Client: The target is a death-on-curing family protein from Pyrodictiaceae, with this sequence: MARKKVRRKRCVIRYPSVSLLLYIVEELCRHYPRDHIAVVSVDALESILESARYAARYTRSSCRVKKIIAAATLFYEAITRHPLTDGNKRFAVVLLRAFLKANRVRQPASAYEAAIRVARGEWSIEDLIEWLQHA

The starting minibinder is: MDKKEIIKILKKLEKILESFNEKDRKRFIKGALNIIEENEEAEKNKPEDEEVFTALDFLEVFAEIFKEFKKDKKKKKK

The predicted pose of the binder on its target:
């Protein structure tokens, strides 16, 4: 007999393309031209996306929590892997907001303050997951 | 697609584009079109548990991105 699809059907998560990540960087360059923001490598951007995919795919959690884990991983990796020469915190905030919007997850307050805490080593991915779950 | 949601996104884009000079508007439209084209290519080989952004989600993402940049411009007035 048919099961209710919503309860255990596969979780579909929307991910940005590398082109969207590059577009975000281009817009950061336009807004902050004196900061000389540049991509260190496209492979670093691809690695951030793959890390988020793995974290969400291989976690036993609800679809909402999988999306939050992916979001936290993207944010954390964007700050800590230094894919850009400068502007990694701003990039991470824009990326986080775009990902949450595309996946219909509630936006947190104070995302830039969270980015500062991650950059200082004060917050882990687990802290980010808690923060996003209670946003 | 929900009509109220589409209208909301279009209004956000209109307001954002109004605040741009002609050069910035052209760059925004070009970037948006490139991403739409890439999404069409990505759909061919996507994993079953993933989606690439739809046209509507794409417009929403662009609206949010430019909303953030609009706030930053106000803070850099000095």
């Amino acid at each position: 007999m048919a099961r209710k699809k919503v309860r255990r059907k596969r979780c579909v998560i929307r991910y940005p393309s590398v082109s969207l990540l590059l577009y975000i960087v281009e817009e950061l360059c336009r807004h902050y031209p004196r900061d000389h923001i540049a991509v260190v490598s496209v492979d670093a951007l691809e690695s951030i996306l793959e890390s988020a995919r793995y974290a969400a795919r291989y976690t036993r959690s609800s679809c909402r929590v999988k999306k939050i884990i992916a979001a936290a991983t993207l944010f954390y990796e964007a700050i800590t892997r230094h894919p850009l020469t400068d502007g990694n915190k701003r990039f991470a905030v824009v990326l986080l907001r775009a990902f949450l919007k595309a996946n219909r997850v509630r936006q947190p307050a104070s995302a830039y303050e969270a980015a500062i805490r991650v950059a200082r080593g004060e917050w882990s991915i687990e802290d980010l997951i808690e923060w996003l779950q209670h946003a | 697609m929900d009509k109220k949601e589409i209208i909301k996104i279009l209004k956000k884009l209109e307001k954002i584009l109004e605040s741009f000079n002609e050069k910035d508007r052209k760059r925004f439209i070009k970037g948006a079109l490139n991403i739409i084209e890439e999404n069409e290519e990505a759909e061919k080989n996507k994993p079953e548990d993933e989606e690439v952004f739809t046209a509507l989600d794409f417009l929403e993402v662009f609206a949010e991105i430019f909303k953030e940049f609009k706030k930053d411009k106000k803070k850099k007035k000095k």

Consultant: All the structures and binding outcomes here are computed, not measured.

Client: The first trial is E68S in the binder. What happens?

Consultant: The design scores about level with the parent sequence, which stays. E68, in the binder's third helix, lies against target R97 and forms a salt bridge with it, while serine makes no lasting contact. That charge pair appears dispensable.

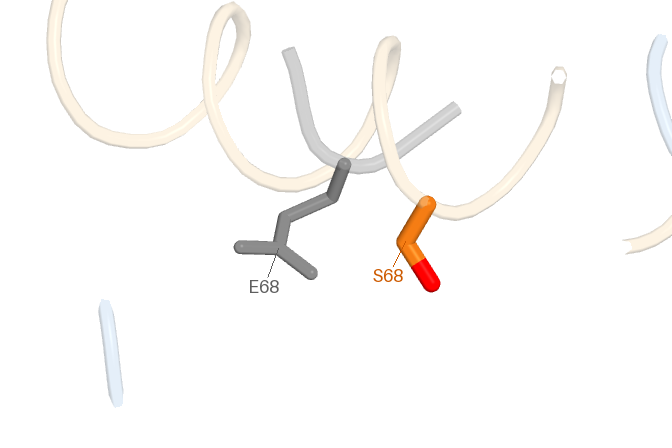
E68S, with the old binder overlaid on the new pose, the old side chain gray and the new one orange; target residues would be blue, but none is near enough to draw. Here and below, any dashes link polar atoms that lie close in one sampled model; the text goes by what most predictions agree on, which may be fewer bonds.

Client: What about K78Q?

Consultant: The prediction is essentially unchanged, and the change is dropped. This is the binder's last residue, and neither lysine nor glutamine keeps in touch with the target.

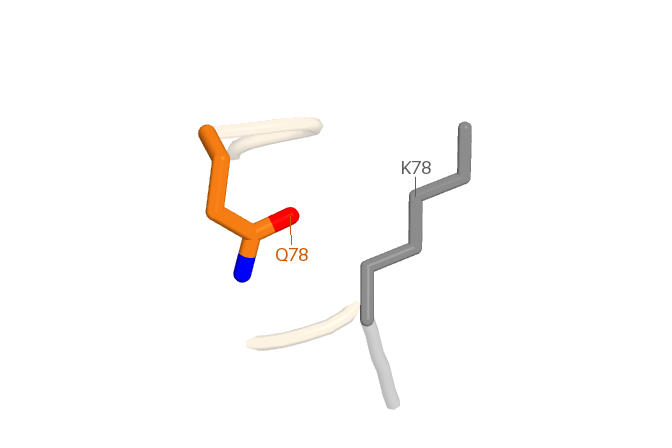
K78Q, with the old binder overlaid on the new pose and no target residue in range.

Client: And E64D, in the third helix?

Consultant: It ties with the parent sequence and is not kept. The shorter aspartate no longer rests against target K101 but preserves the salt bridge, so the extra length of glutamate seems to add little.

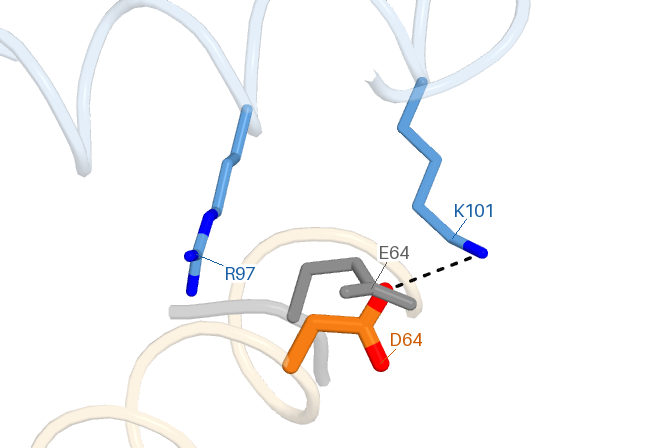
E64D beside target R97 and K101.

Client: How does F53V fare?

Consultant: The modelled interface holds steady, so F53 remains. From the loop after the binder's strand, its ring touches target R14, Y15, P16, L20 and A102. Valine reaches only R14 and Y15, but a backbone hydrogen bond to Y15 appears. Binder F58 also gains contact with target A98, and F62 with I24 and V94, which may compensate for the missing ring.

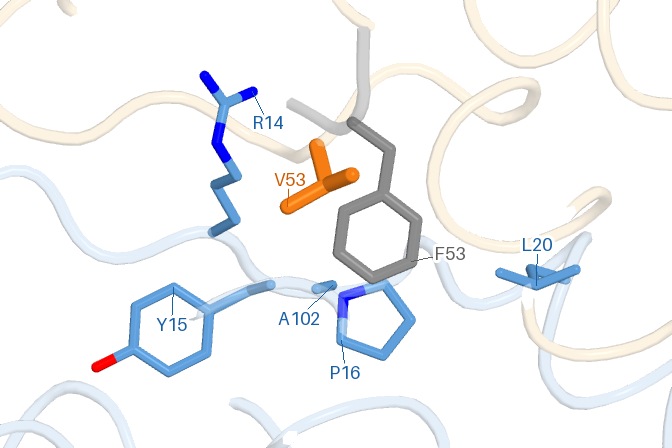
F53V among target R14, Y15, P16, L20 and A102.

Client: What do G31D and K70Y do together?

Consultant: The pair comes out ahead in the prediction, and both changes enter the parent sequence. In the binder's second helix, G31 only grazes target Y23, and the aspartate replacing it sits near the like charge of target E27. In the third helix, K70 has no regular partner, whereas tyrosine lies against target H31. The added aromatic contact is a plausible source of the gain, but this trial cannot separate the two changes.

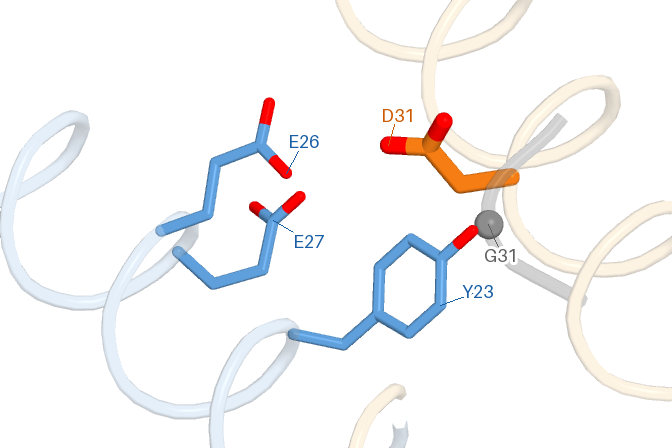
G31D near target Y23, E26 and E27.

Client: What is the result of E50V?

Consultant: The modelled interface improves, and V50 is carried forward. This position in the binder's strand rests against target Y15 and R53 with either side chain, though valine gives up the salt bridge to R53. Valine favors strand geometry and offers a nonpolar surface to the tyrosine ring, which may be worth more than the charge pair. Binder D57 and E60 also pick up salt bridges to target R14 and R104, respectively.

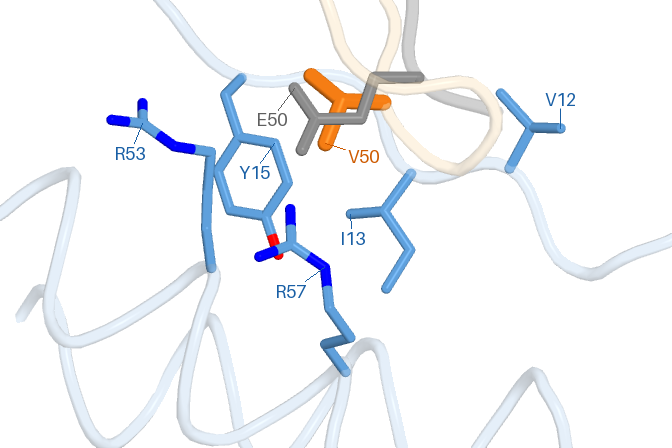
E50V with target V12, I13, Y15, R53 and R57.

Client: Does K77D alter anything?

Consultant: It scores much the same, so the parent sequence stands. Position 77 is in the binder's tail, where neither charge finds a lasting partner on the target.

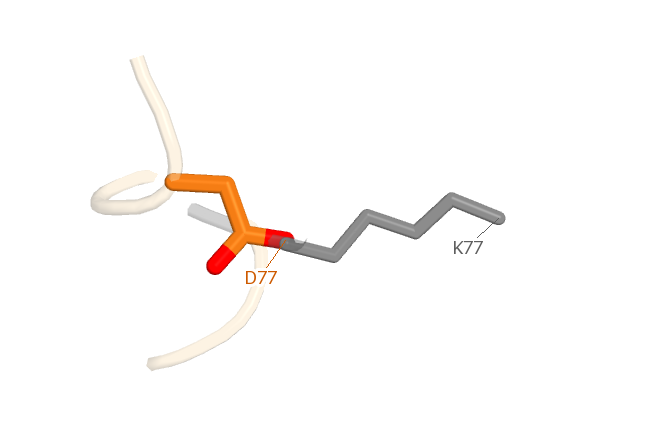
K77D, with the old binder overlaid on the new pose and no target residue nearby.

Client: Next are F58L and F66V, both in the third helix.

Consultant: Together they draw level with the parent sequence, and neither is adopted. Binder F58 touches target L20 and Y23, and leucine retains only L20. Binder F66 meets target Y23, E27 and V94, and valine loses that hold. Meanwhile binder I65 gains contact with target Y23 and I24, so a neighbor may be covering for the smaller side chains.

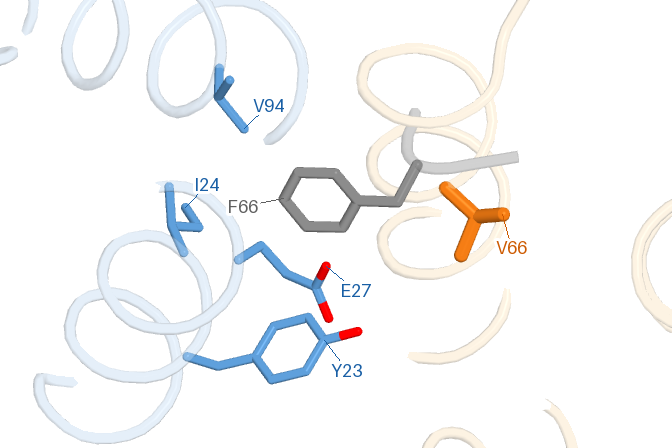
F66V with target Y23, I24, E27 and V94.

Client: What about D31K?

Consultant: It scores far above the parent sequence and takes its place. The aspartate lies against target Y23, close to the negative charge of target E27. Lysine keeps the Y23 contact, extends along L20, and hydrogen bonds to S19, including its backbone. The likely benefit is relief of repulsion combined with a long side chain whose stem covers nonpolar surface while its tip finds a polar partner. Elsewhere, binder E48 gains a salt bridge to target R10.

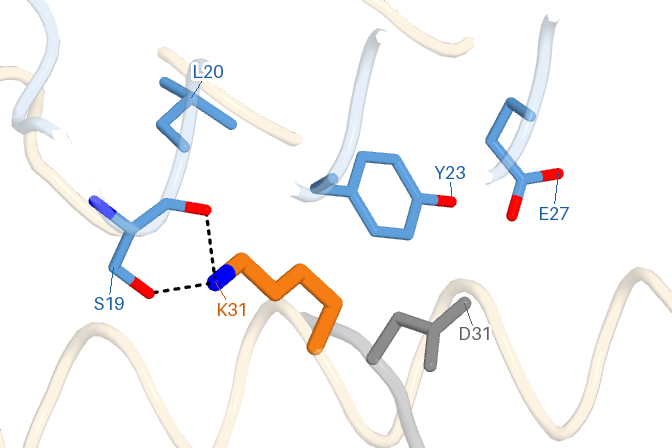
D31K beside target S19, L20, Y23 and E27.

Client: How does F62A compare?

Consultant: The modelled interface deteriorates sharply, and F62 stays. Its ring projects from the third helix onto target L20, I24 and A98, a hydrophobic patch that alanine is too short to reach. Binder K31 also loses its side-chain hydrogen bond to target S19 and its contact with L20, pairing with E26 instead. This suggests the ring both fills the patch and helps seat the binder.

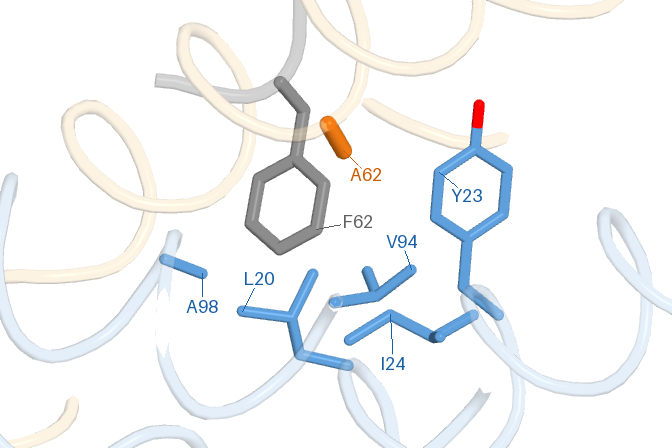
F62A facing target L20, Y23, I24, V94 and A98.

Client: And F28I with V61F?

Consultant: That design falls far behind in the prediction, and both changes are discarded. F28, in the binder's second helix, only brushes target Y23, and isoleucine makes no regular contact. Binder V61 fits against target A98, K101 and A102, while phenylalanine shifts toward I24 and V94, keeping A98. Binder F62 and K31 both lose target L20. The larger ring may crowd its neighbors, but F28I could also be responsible.

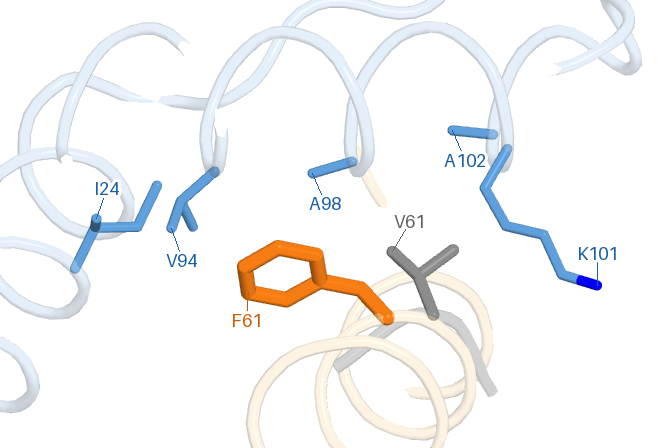
V61F among target I24, V94, A98, K101 and A102.

Client: What happens with R27E in the binder's second helix?

Consultant: It scores far below the parent sequence and is not retained. Binder R27 forms a salt bridge with target E27 and lies against target R30 despite their shared positive charge. Glutamate holds on to neither, and binder K31 and F62 slip off target L20. Arginine's flat guanidinium group can pair with an acid while stacking on another arginine, and losing that combination probably explains the drop.

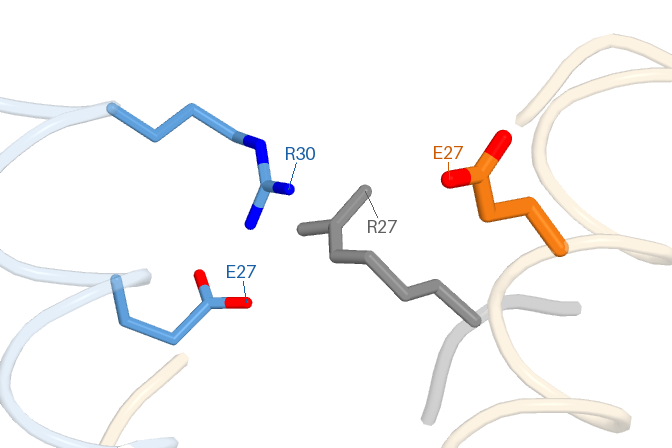
The binder's R27E change beside target E27 and R30.

Client: How does K77D do in the current parent sequence?

Consultant: The prediction hardly moves, and K77 stays. The tail position still has no lasting target contact with either residue. Binder F66 loses touch with target I24, at no evident cost.

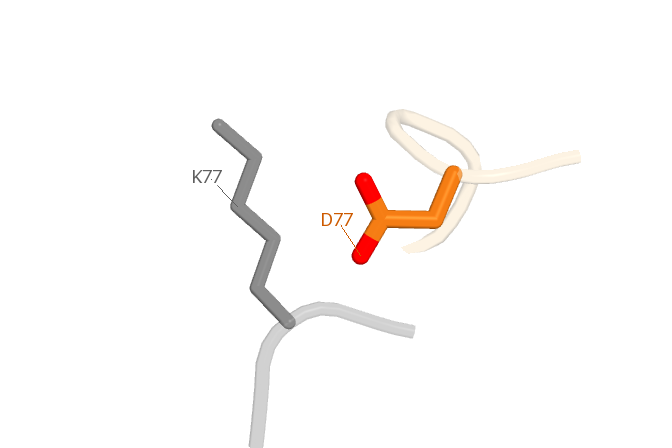
K77D, with the old binder laid over the new pose and no target residue close enough to show.

Client: What does F66W do?

Consultant: It comes out far behind in the prediction, so phenylalanine remains. Binder F66 sits among target Y23, I24, E27 and V94, while tryptophan retains only E27. Binder F58 also loses target Y23, and K31 loses L20. Since valine here is tolerated alongside F58L, lost contacts alone are an unlikely explanation. More probably, the bulky indole does not fit and displaces the surrounding interface.

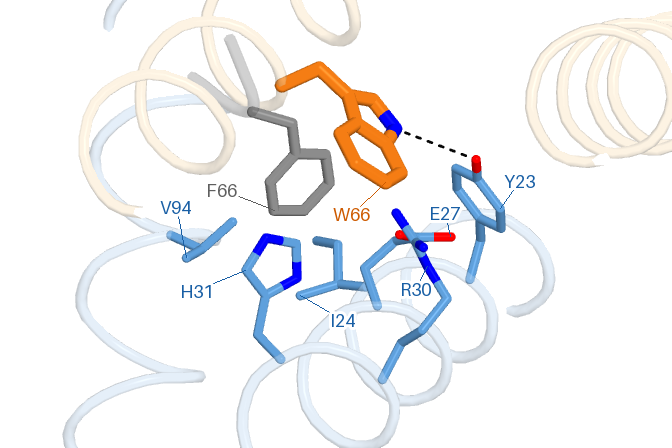
F66W with target Y23, I24, E27, R30, H31 and V94.

Client: And K78Q on this parent sequence?

Consultant: The two score about equally, and the change is left out. The binder's end residue again engages nothing on the target, whether charged or neutral.

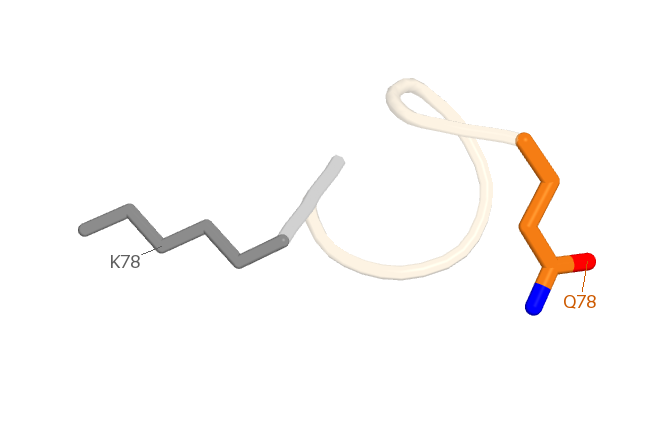
K78Q, with the old binder laid over the new pose and no target residue within reach.

Client: What about E38D together with K77D?

Consultant: The modelled interface is neither better nor worse to any clear degree, so the parent sequence stands. E38, in the binder's second helix, hydrogen bonds to target S19, which the shorter aspartate only skims. Position 77 remains without a partner. The E38 hydrogen bond therefore seems to contribute little.

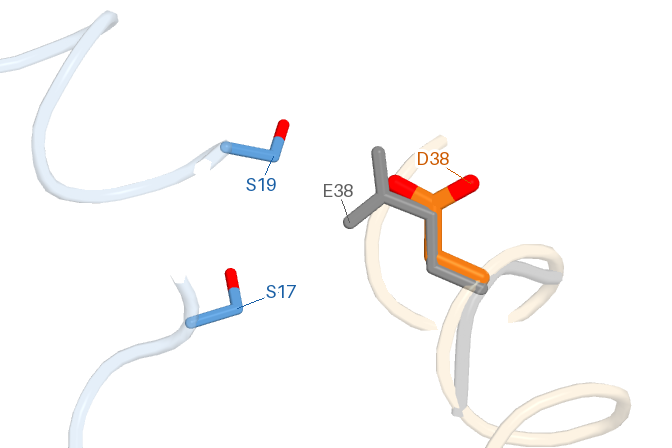
E38D near target S17 and S19.

Client: How does R27K fare?

Consultant: It scores far below the parent sequence, and arginine stays. The prediction finds no reliable placement for this binder, so the lysine's contacts cannot be described. Lysine preserves the positive charge, which suggests that charge alone is insufficient. Arginine's reach and flat shape probably matter for meeting target E27 and R30 together.

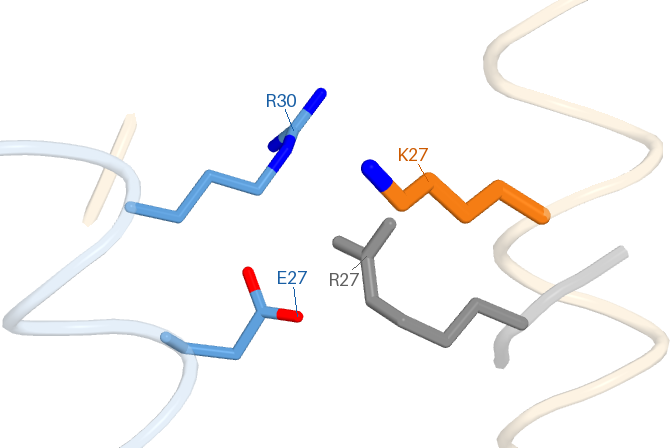
The binder's R27K change with target E27 and R30.

Client: What do E68R and K78Q give?

Consultant: They finish about even with the parent sequence and are not kept. By now binder E68 has no lasting target contact, and arginine gains none. Position 78 is likewise unengaged before and after.

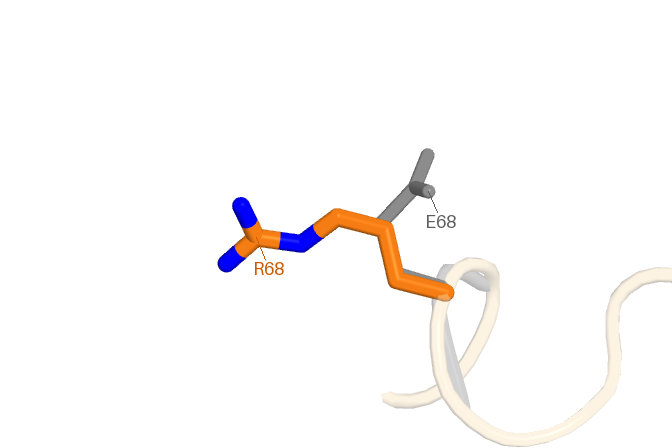
E68R, with no target residue near enough to draw.

Client: Which design is best overall?

Consultant: The one from the D31K trial, which differs from the start by G31K, E50V and K70Y. It scores far above the starting design, with a confidently predicted interface, and its sequence is: MDKKEIIKILKKLEKILESFNEKDRKRFIKKALNIIEENEEAEKNKPEDVEVFTALDFLEVFAEIFKEFYKDKKKKKK

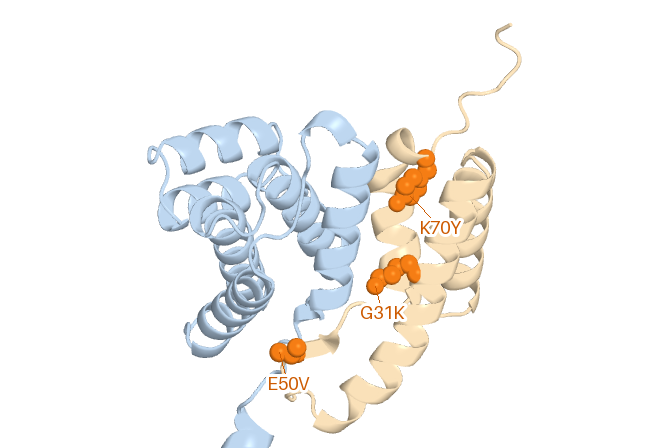
The whole final complex, with the target pale blue, the binder pale orange and the side chains that differ from the start as orange spheres.

Client: So what does this target want from a binder?

Consultant: The predictions favor a well-fitted nonpolar face on the third helix. Binder F62 covers target L20, I24 and A98, flanked by V61, I65 and F66. F69 meets target L28 and H31, and Y70 hydrogen bonds to target Y23 and E27, though its benefit is never isolated.

On the second helix, they favor arginine specifically at 27, against target E27 and R30, and lysine at 31, reaching across target Y23 and L20 to S19. Along the strand, binder D49, E51 and F53 make backbone hydrogen bonds to target I13 and Y15, and valine is preferred over glutamate at 50.

The changes to avoid, by these predictions, are alanine at 62, tryptophan at 66, glutamate or lysine at 27, a return to aspartate at 31, and F28I combined with V61F. The substitutions tried at binder positions 38, 53, 64, 68, 77 and 78 make little predicted difference.